# Nanobody mutations against an HTH marR-type domain-containing protein

The target is the HTH marR-type domain-containing protein of Thermofilum sp. NZ13.

Target sequence: MASVSGEGEGGGAEELWFMERRHILVLLYLYREGMAIKSELRSLLKGDSIYVERVIMDLEERGLVREKQAGRRTRIFTLTDKGREVAELLDKLARKMAGEASQ

Starting nanobody, numbered sequentially along the chain: QVQLQESGGGLVQAGGSLRLSCAASGSLSGLLRIGWYRQAPGKQRELVAHSNIYGFTKYADSVKGRFTISRDNAKNTVYLQMNSLKPEDTAVYYCNAYISVSDDLVAEYWGQGTQVTVSS

All structures and outcomes described here are model predictions, not experimental results.

## Design 1: L32V

L32V, in CDR1, gives a poorer predicted binder than the starting template. Binder Leu32 rests against target Met35 and Thr78, whereas Val32 meets target Ile37 in a different binding pose. Valine is one carbon shorter and may lack the reach to hold the original arrangement.

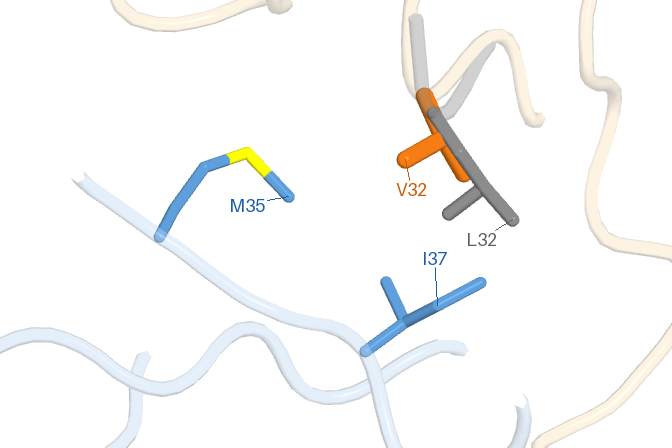
L32V near target Met35 and Ile37, with the old binder laid onto the new pose (old side chain gray, new one orange, target residues blue). Here and below, any dashes link polar atoms that lie close in one sampled model; the text follows the consensus of the predictions, so the two can differ.

## Design 2: L32A+Y98F

With L32A+Y98F, in CDR1 and CDR3, predicted affinity falls sharply. Both original side chains contact target Met35, and the variant cannot be placed reliably on the target. Alanine removes most of a hydrophobic side chain and phenylalanine removes a hydroxyl, but their effects cannot be separated.

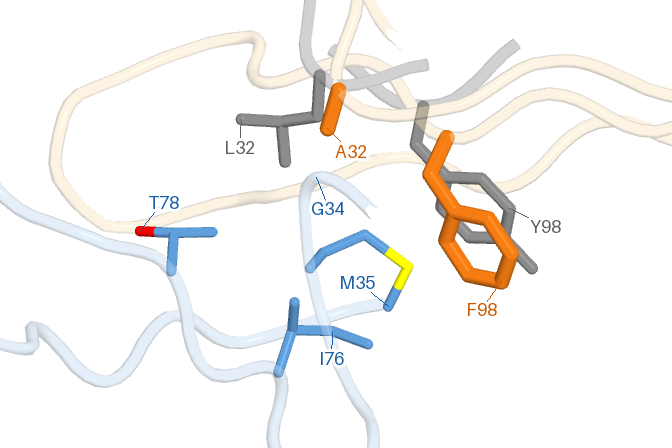
L32A+Y98F with target Gly34, Met35, Ile76 and Thr78.

## Design 3: Y54Q

Y54Q, in CDR2, leaves predicted affinity essentially unchanged. Binder Tyr54 lies against target Tyr31, Leu79 and Arg84, of which Gln54 keeps only Tyr31. Binder Asn52 also loses target Gly34, and binder Lys58 loses its salt bridge to target Glu33.

Meanwhile, binder Arg33 gains a hydrogen bond to the backbone of target Met35, and binder Asp103 pairs with target Arg66. These gains may offset the losses. The template is retained.

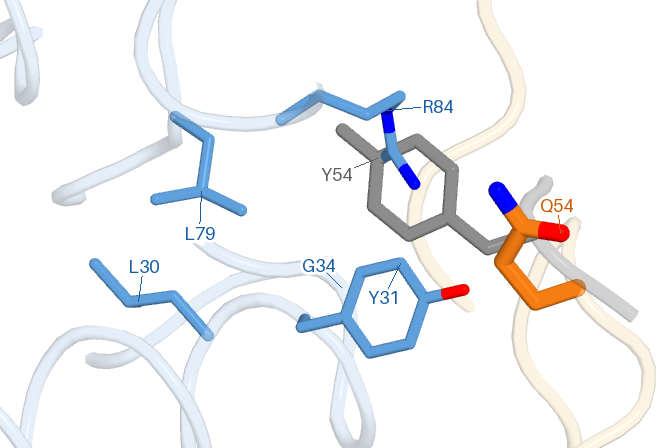
Y54Q with target Leu30, Tyr31, Gly34, Leu79 and Arg84.

## Design 4: Y54L+Y98R

The calculation disfavors Y54L+Y98R. The nanobody adopts another pose, in which its Leu54 meets target Met35 and Ile76 instead of the patch around Tyr31. Binder Arg98 forms a salt bridge with target Glu40, replacing the contact of Tyr98 with Met35. The new charge pair apparently does not compensate for the rearrangement, which either mutation could cause.

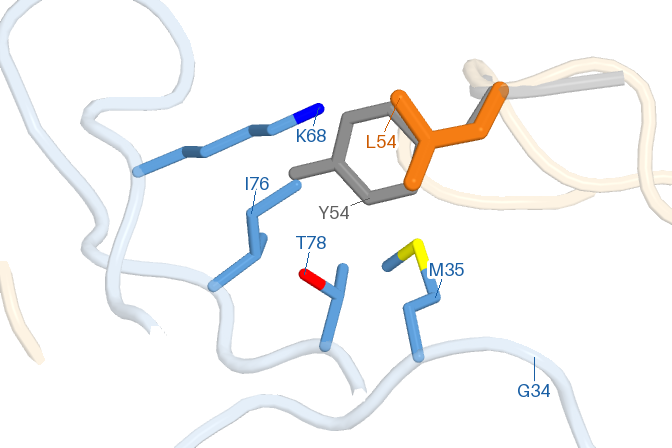
Y54L with target Gly34, Met35, Lys68, Ile76 and Thr78, the old binder laid onto the new pose.

## Design 5: N52Y

N52Y, in CDR2, weakens the modelled interaction. Binder Asn52 hydrogen-bonds to the backbone of target Tyr31 and Arg32, near the end of a helix. Tyr52 preserves the contacts with target Glu33 and Gly34 but makes neither bond, although binder Arg33 gains one to the backbone of target Met35. A compact amide probably suits the exposed backbone of this helix end better than a bulky ring does.

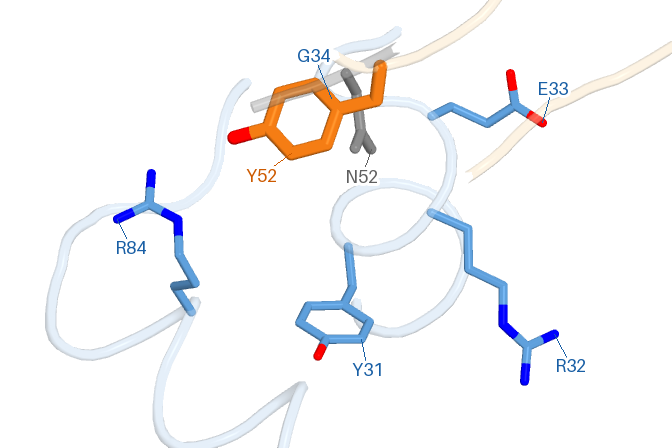
N52Y with target Tyr31, Arg32, Glu33, Gly34 and Arg84.

## Design 6: R33Y

The predicted effect of R33Y, in CDR1, is negative. Binder Arg33 both lies against target Met35 and forms a salt bridge with target Glu33. Tyrosine maintains the first contact but has no charge for the second. A new salt bridge between binder Asp103 and target Arg66 does not rescue the design, suggesting that the positive charge beside Glu33 matters.

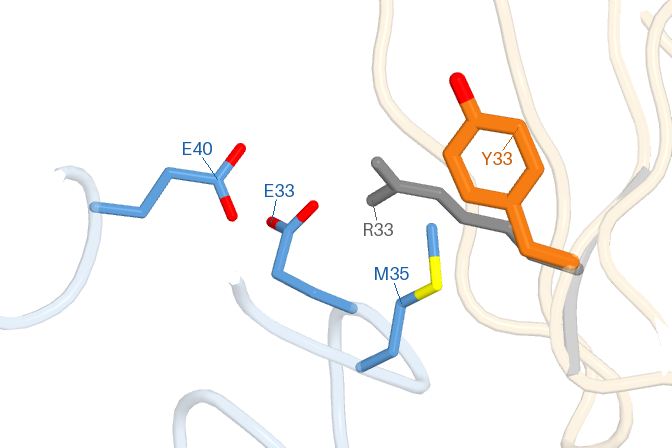
R33Y with target Glu33, Met35 and Glu40.

## Design 7: L32I+I53S

L32I+I53S, in CDR1 and CDR2, is a better predicted binder and becomes the template. Binder Ile32 sits against target Gly34 and Met35, where leucine met Met35 and Thr78. Binder Arg33 gains a hydrogen bond to the backbone of target Glu33, while binder Asn52 loses contact with Gly34. Neither isoleucine nor serine at binder position 53 engages the target consistently.

Isoleucine keeps the size of leucine with different branching, which may seat CDR1 better against this target loop. Ser53 could also act indirectly, so neither mutation can be credited alone.

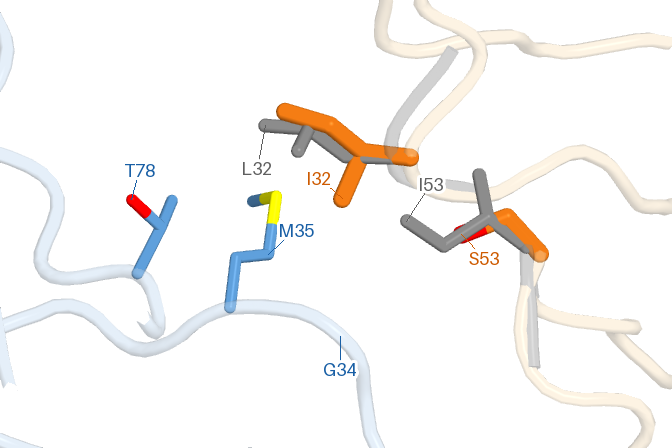
L32I+I53S with target Gly34, Met35 and Thr78.

## Design 8: Y54M+D103N

Predicted affinity falls with Y54M+D103N. Binder Met54 contacts target Tyr31 and Arg84, just as tyrosine does in the template. In CDR3, Asp103 only grazes target Arg66, Glu67 and Lys68, whereas Asn103 settles against Arg66. The contacts do not explain the decline, though removing a negative charge near two basic target residues may contribute.

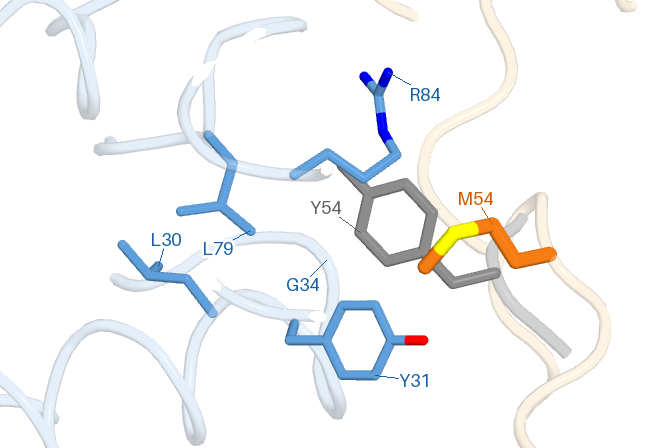
Y54M with target Leu30, Tyr31, Gly34, Leu79 and Arg84.

## Design 9: I32F

I32F makes the modelled interaction much weaker. Binder Phe32 keeps target Gly34 and Met35 and extends to Lys68 and Thr78, but its neighbors shift. Binder Arg33 trades its hydrogen bond to the backbone of target Glu33 for one to that of Met35, and adds a salt bridge to target Glu40. Binder Tyr54 loses target Tyr31, and binder Ser100 loses its hydrogen bond to target Lys68.

The ring seems too large for the site, disturbing all three CDRs even as it touches more of the target. Together with the valine result, this points to a narrow size preference.

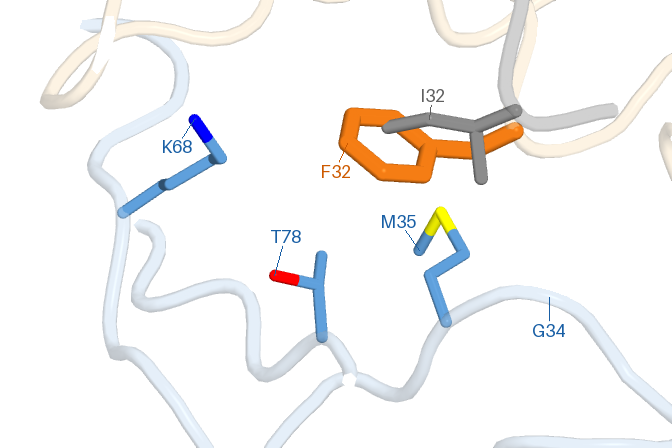
I32F with target Gly34, Met35, Lys68 and Thr78.

## Design 10: Y98D

Y98D is strongly disfavored by the calculation. In the template, binder Tyr98 covers target Met35 and Ile76, while the aspartate variant yields no dependable binding arrangement. A short, charged side chain is probably a poor substitute for an aromatic ring against these hydrophobic residues.

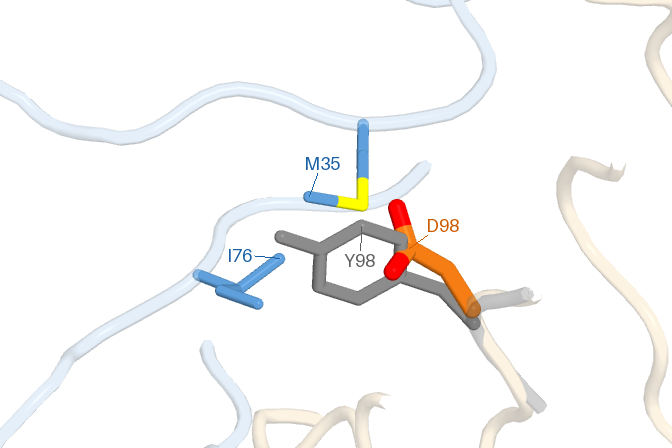
Y98D with target Met35 and Ile76, the variant laid onto the earlier design's pose.

## Design 11: Y54R+L105F

Y54R+L105F gives a far poorer predicted binder. Binder Arg54 hydrogen-bonds to target Tyr31 but loses target Arg84, possibly through charge repulsion. In CDR3, Phe105 contacts target Gln69 as leucine does.

Elsewhere, binder Arg33 gives up both its salt bridge and its hydrogen bond with target Glu33 and pairs with target Glu40. Binder Asn52 also loses its bond to the backbone of target Tyr31. This disruption at the helix end may explain the drop, but cannot be assigned to one mutation.

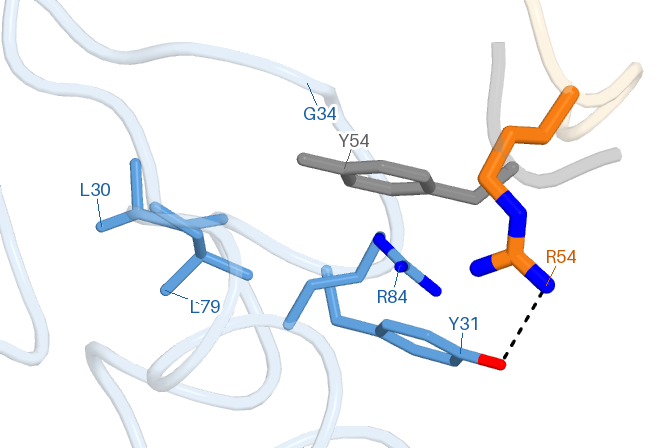
Y54R with target Leu30, Tyr31, Gly34, Leu79 and Arg84.

## Design 12: R33I+N52H

For R33I+N52H, the predicted effect is strongly negative, and the pose becomes uncertain. Isoleucine cannot reproduce the polar bonds of binder Arg33 to target Glu33, and histidine may not fit where binder Asn52 bonds to the backbone of target Tyr31 and Arg32. The result agrees with Designs 5 and 6, in which each residue is replaced separately.

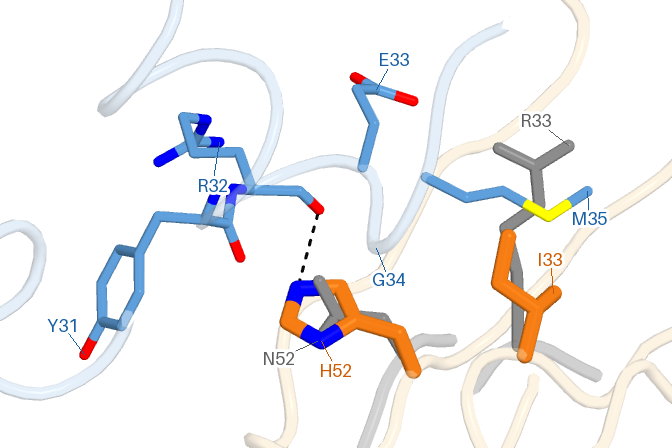
R33I+N52H with target Tyr31, Arg32, Glu33, Gly34 and Met35.

## Design 13: Y54M+K58Y

Two CDR2 mutations, Y54M+K58Y, lower predicted affinity substantially. Binder Met54 retains target Tyr31 but not Arg84. Binder Lys58 forms a salt bridge with target Glu33, which the neutral Tyr58 hardly reaches. Binder Arg33 again loses its bond to the Glu33 backbone and gains a salt bridge to target Glu40. Weaker engagement of Glu33 is a plausible cause, although Met54 may share responsibility.

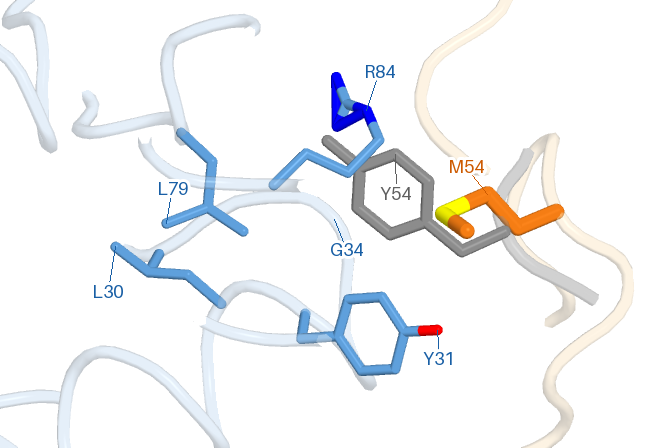
Y54M with target Leu30, Tyr31, Gly34, Leu79 and Arg84.

## Design 14: F56N

With F56N, in CDR2, the modelled interaction gets stronger, and this design becomes the template. Binder Asn56 keeps the contacts of phenylalanine with target Tyr31 and Arg32 and adds a hydrogen bond to the Tyr31 backbone. Binder His50 gains close contact with target Glu33, and binder Asn52 and Tyr54 both reach target Gly34, which binder Ile32 relinquishes.

The smaller, polar side chain appears to let CDR2 settle closer to the helix end, echoing the preference for an amide at binder position 52.

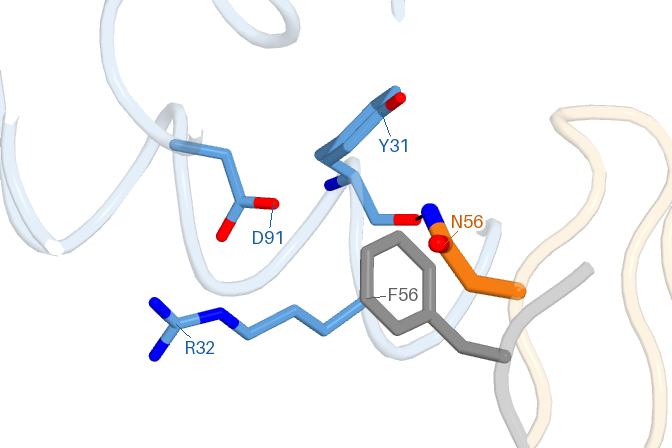
F56N with target Tyr31, Arg32 and Asp91.

## Design 15: K58F+S102T

K58F+S102T is a poorer predicted binder than the template. Binder Phe58 cannot form the salt bridge to target Glu33 and only brushes that residue. In CDR3, Thr102 makes marginal contact with target Lys68, without the backbone hydrogen bond made by Ser102. Either loss could account for the result.

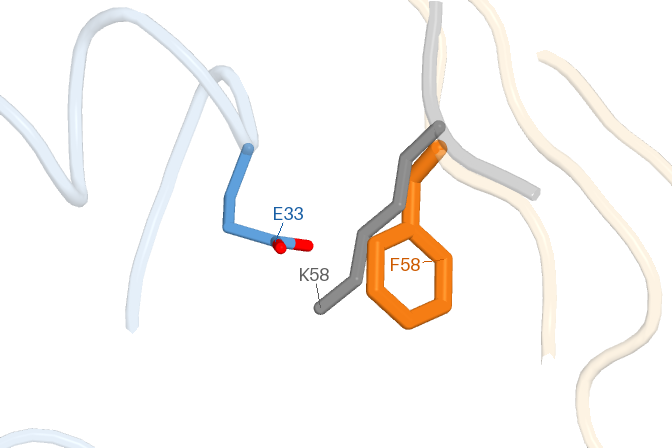
K58F with target Glu33.

## Design 16: S100N+L105I

S100N+L105I, both in CDR3, has a roughly neutral predicted effect. Binder Asn100 preserves the hydrogen bond of serine to target Lys68, and Ile105 sits more firmly against target Gln69 than leucine does. However, binder Ser102 and Asp103 lose their backbone hydrogen bonds to Lys68. The changes may cancel, and the template is retained.

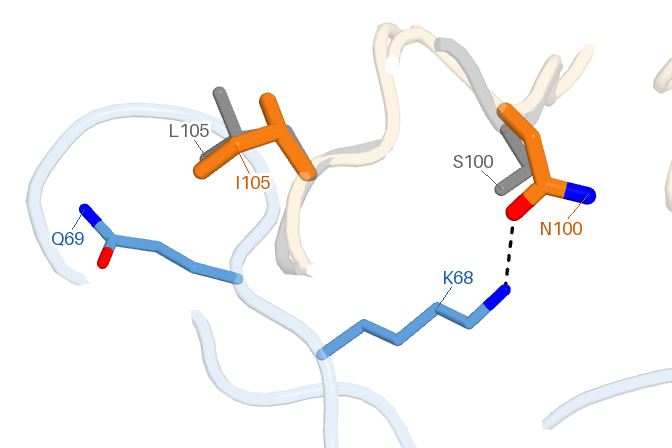
S100N+L105I with target Lys68 and Gln69.

## Final design and target preferences

Design 14 is the best overall and carries L32I+I53S+F56N. It is a far better predicted binder than the starting nanobody, and its interface is modelled with confidence.

Final sequence: QVQLQESGGGLVQAGGSLRLSCAASGSLSGLIRIGWYRQAPGKQRELVAHSNSYGNTKYADSVKGRFTISRDNAKNTVYLQMNSLKPEDTAVYYCNAYISVSDDLVAEYWGQGTQVTVSS

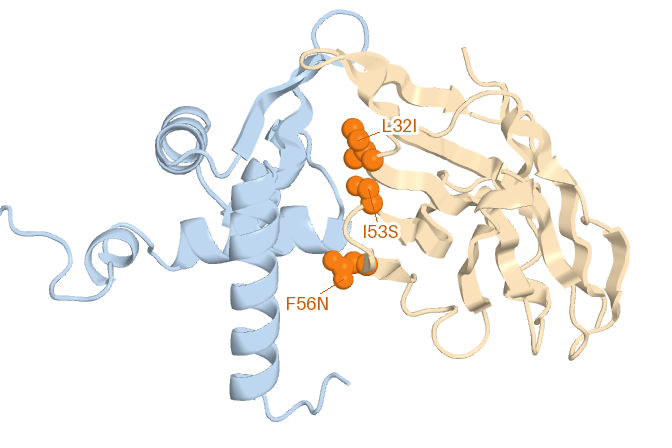
The final complex, with the target pale blue, the binder pale orange and the side chains that differ from the start as orange spheres.

At the target helix end, the predictions favor small amides at binder positions 52 and 56, which hydrogen-bond to the backbone around Tyr31 and Arg32. They also favor keeping binder Arg33, His50 and Lys58 around target Glu33, although His50 is never varied and Lys58 is replaced only alongside other mutations. Binder Tyr54 fits among target Leu30, Tyr31, Gly34, Leu79 and Arg84 and bonds to the Leu79 backbone, but glutamine is tolerated there in the starting design.

Around target Met35, the calculation prefers a medium-sized aliphatic residue, isoleucine or leucine, at binder position 32, and tyrosine at 98. Along the target strand containing Lys68 and Gln69, CDR3 contributes a side-chain hydrogen bond from position 100, where serine or asparagine serves, and backbone bonds from Ser102, Asp103, Asp104 and Val106.

The predictions argue against a smaller or much bulkier residue at binder position 32, a charge at 98, a ring at 52 and the removal of positive charges facing target Glu33. Salt bridges to target Glu40 appear only in disfavored designs and seem a poor exchange for the original contacts.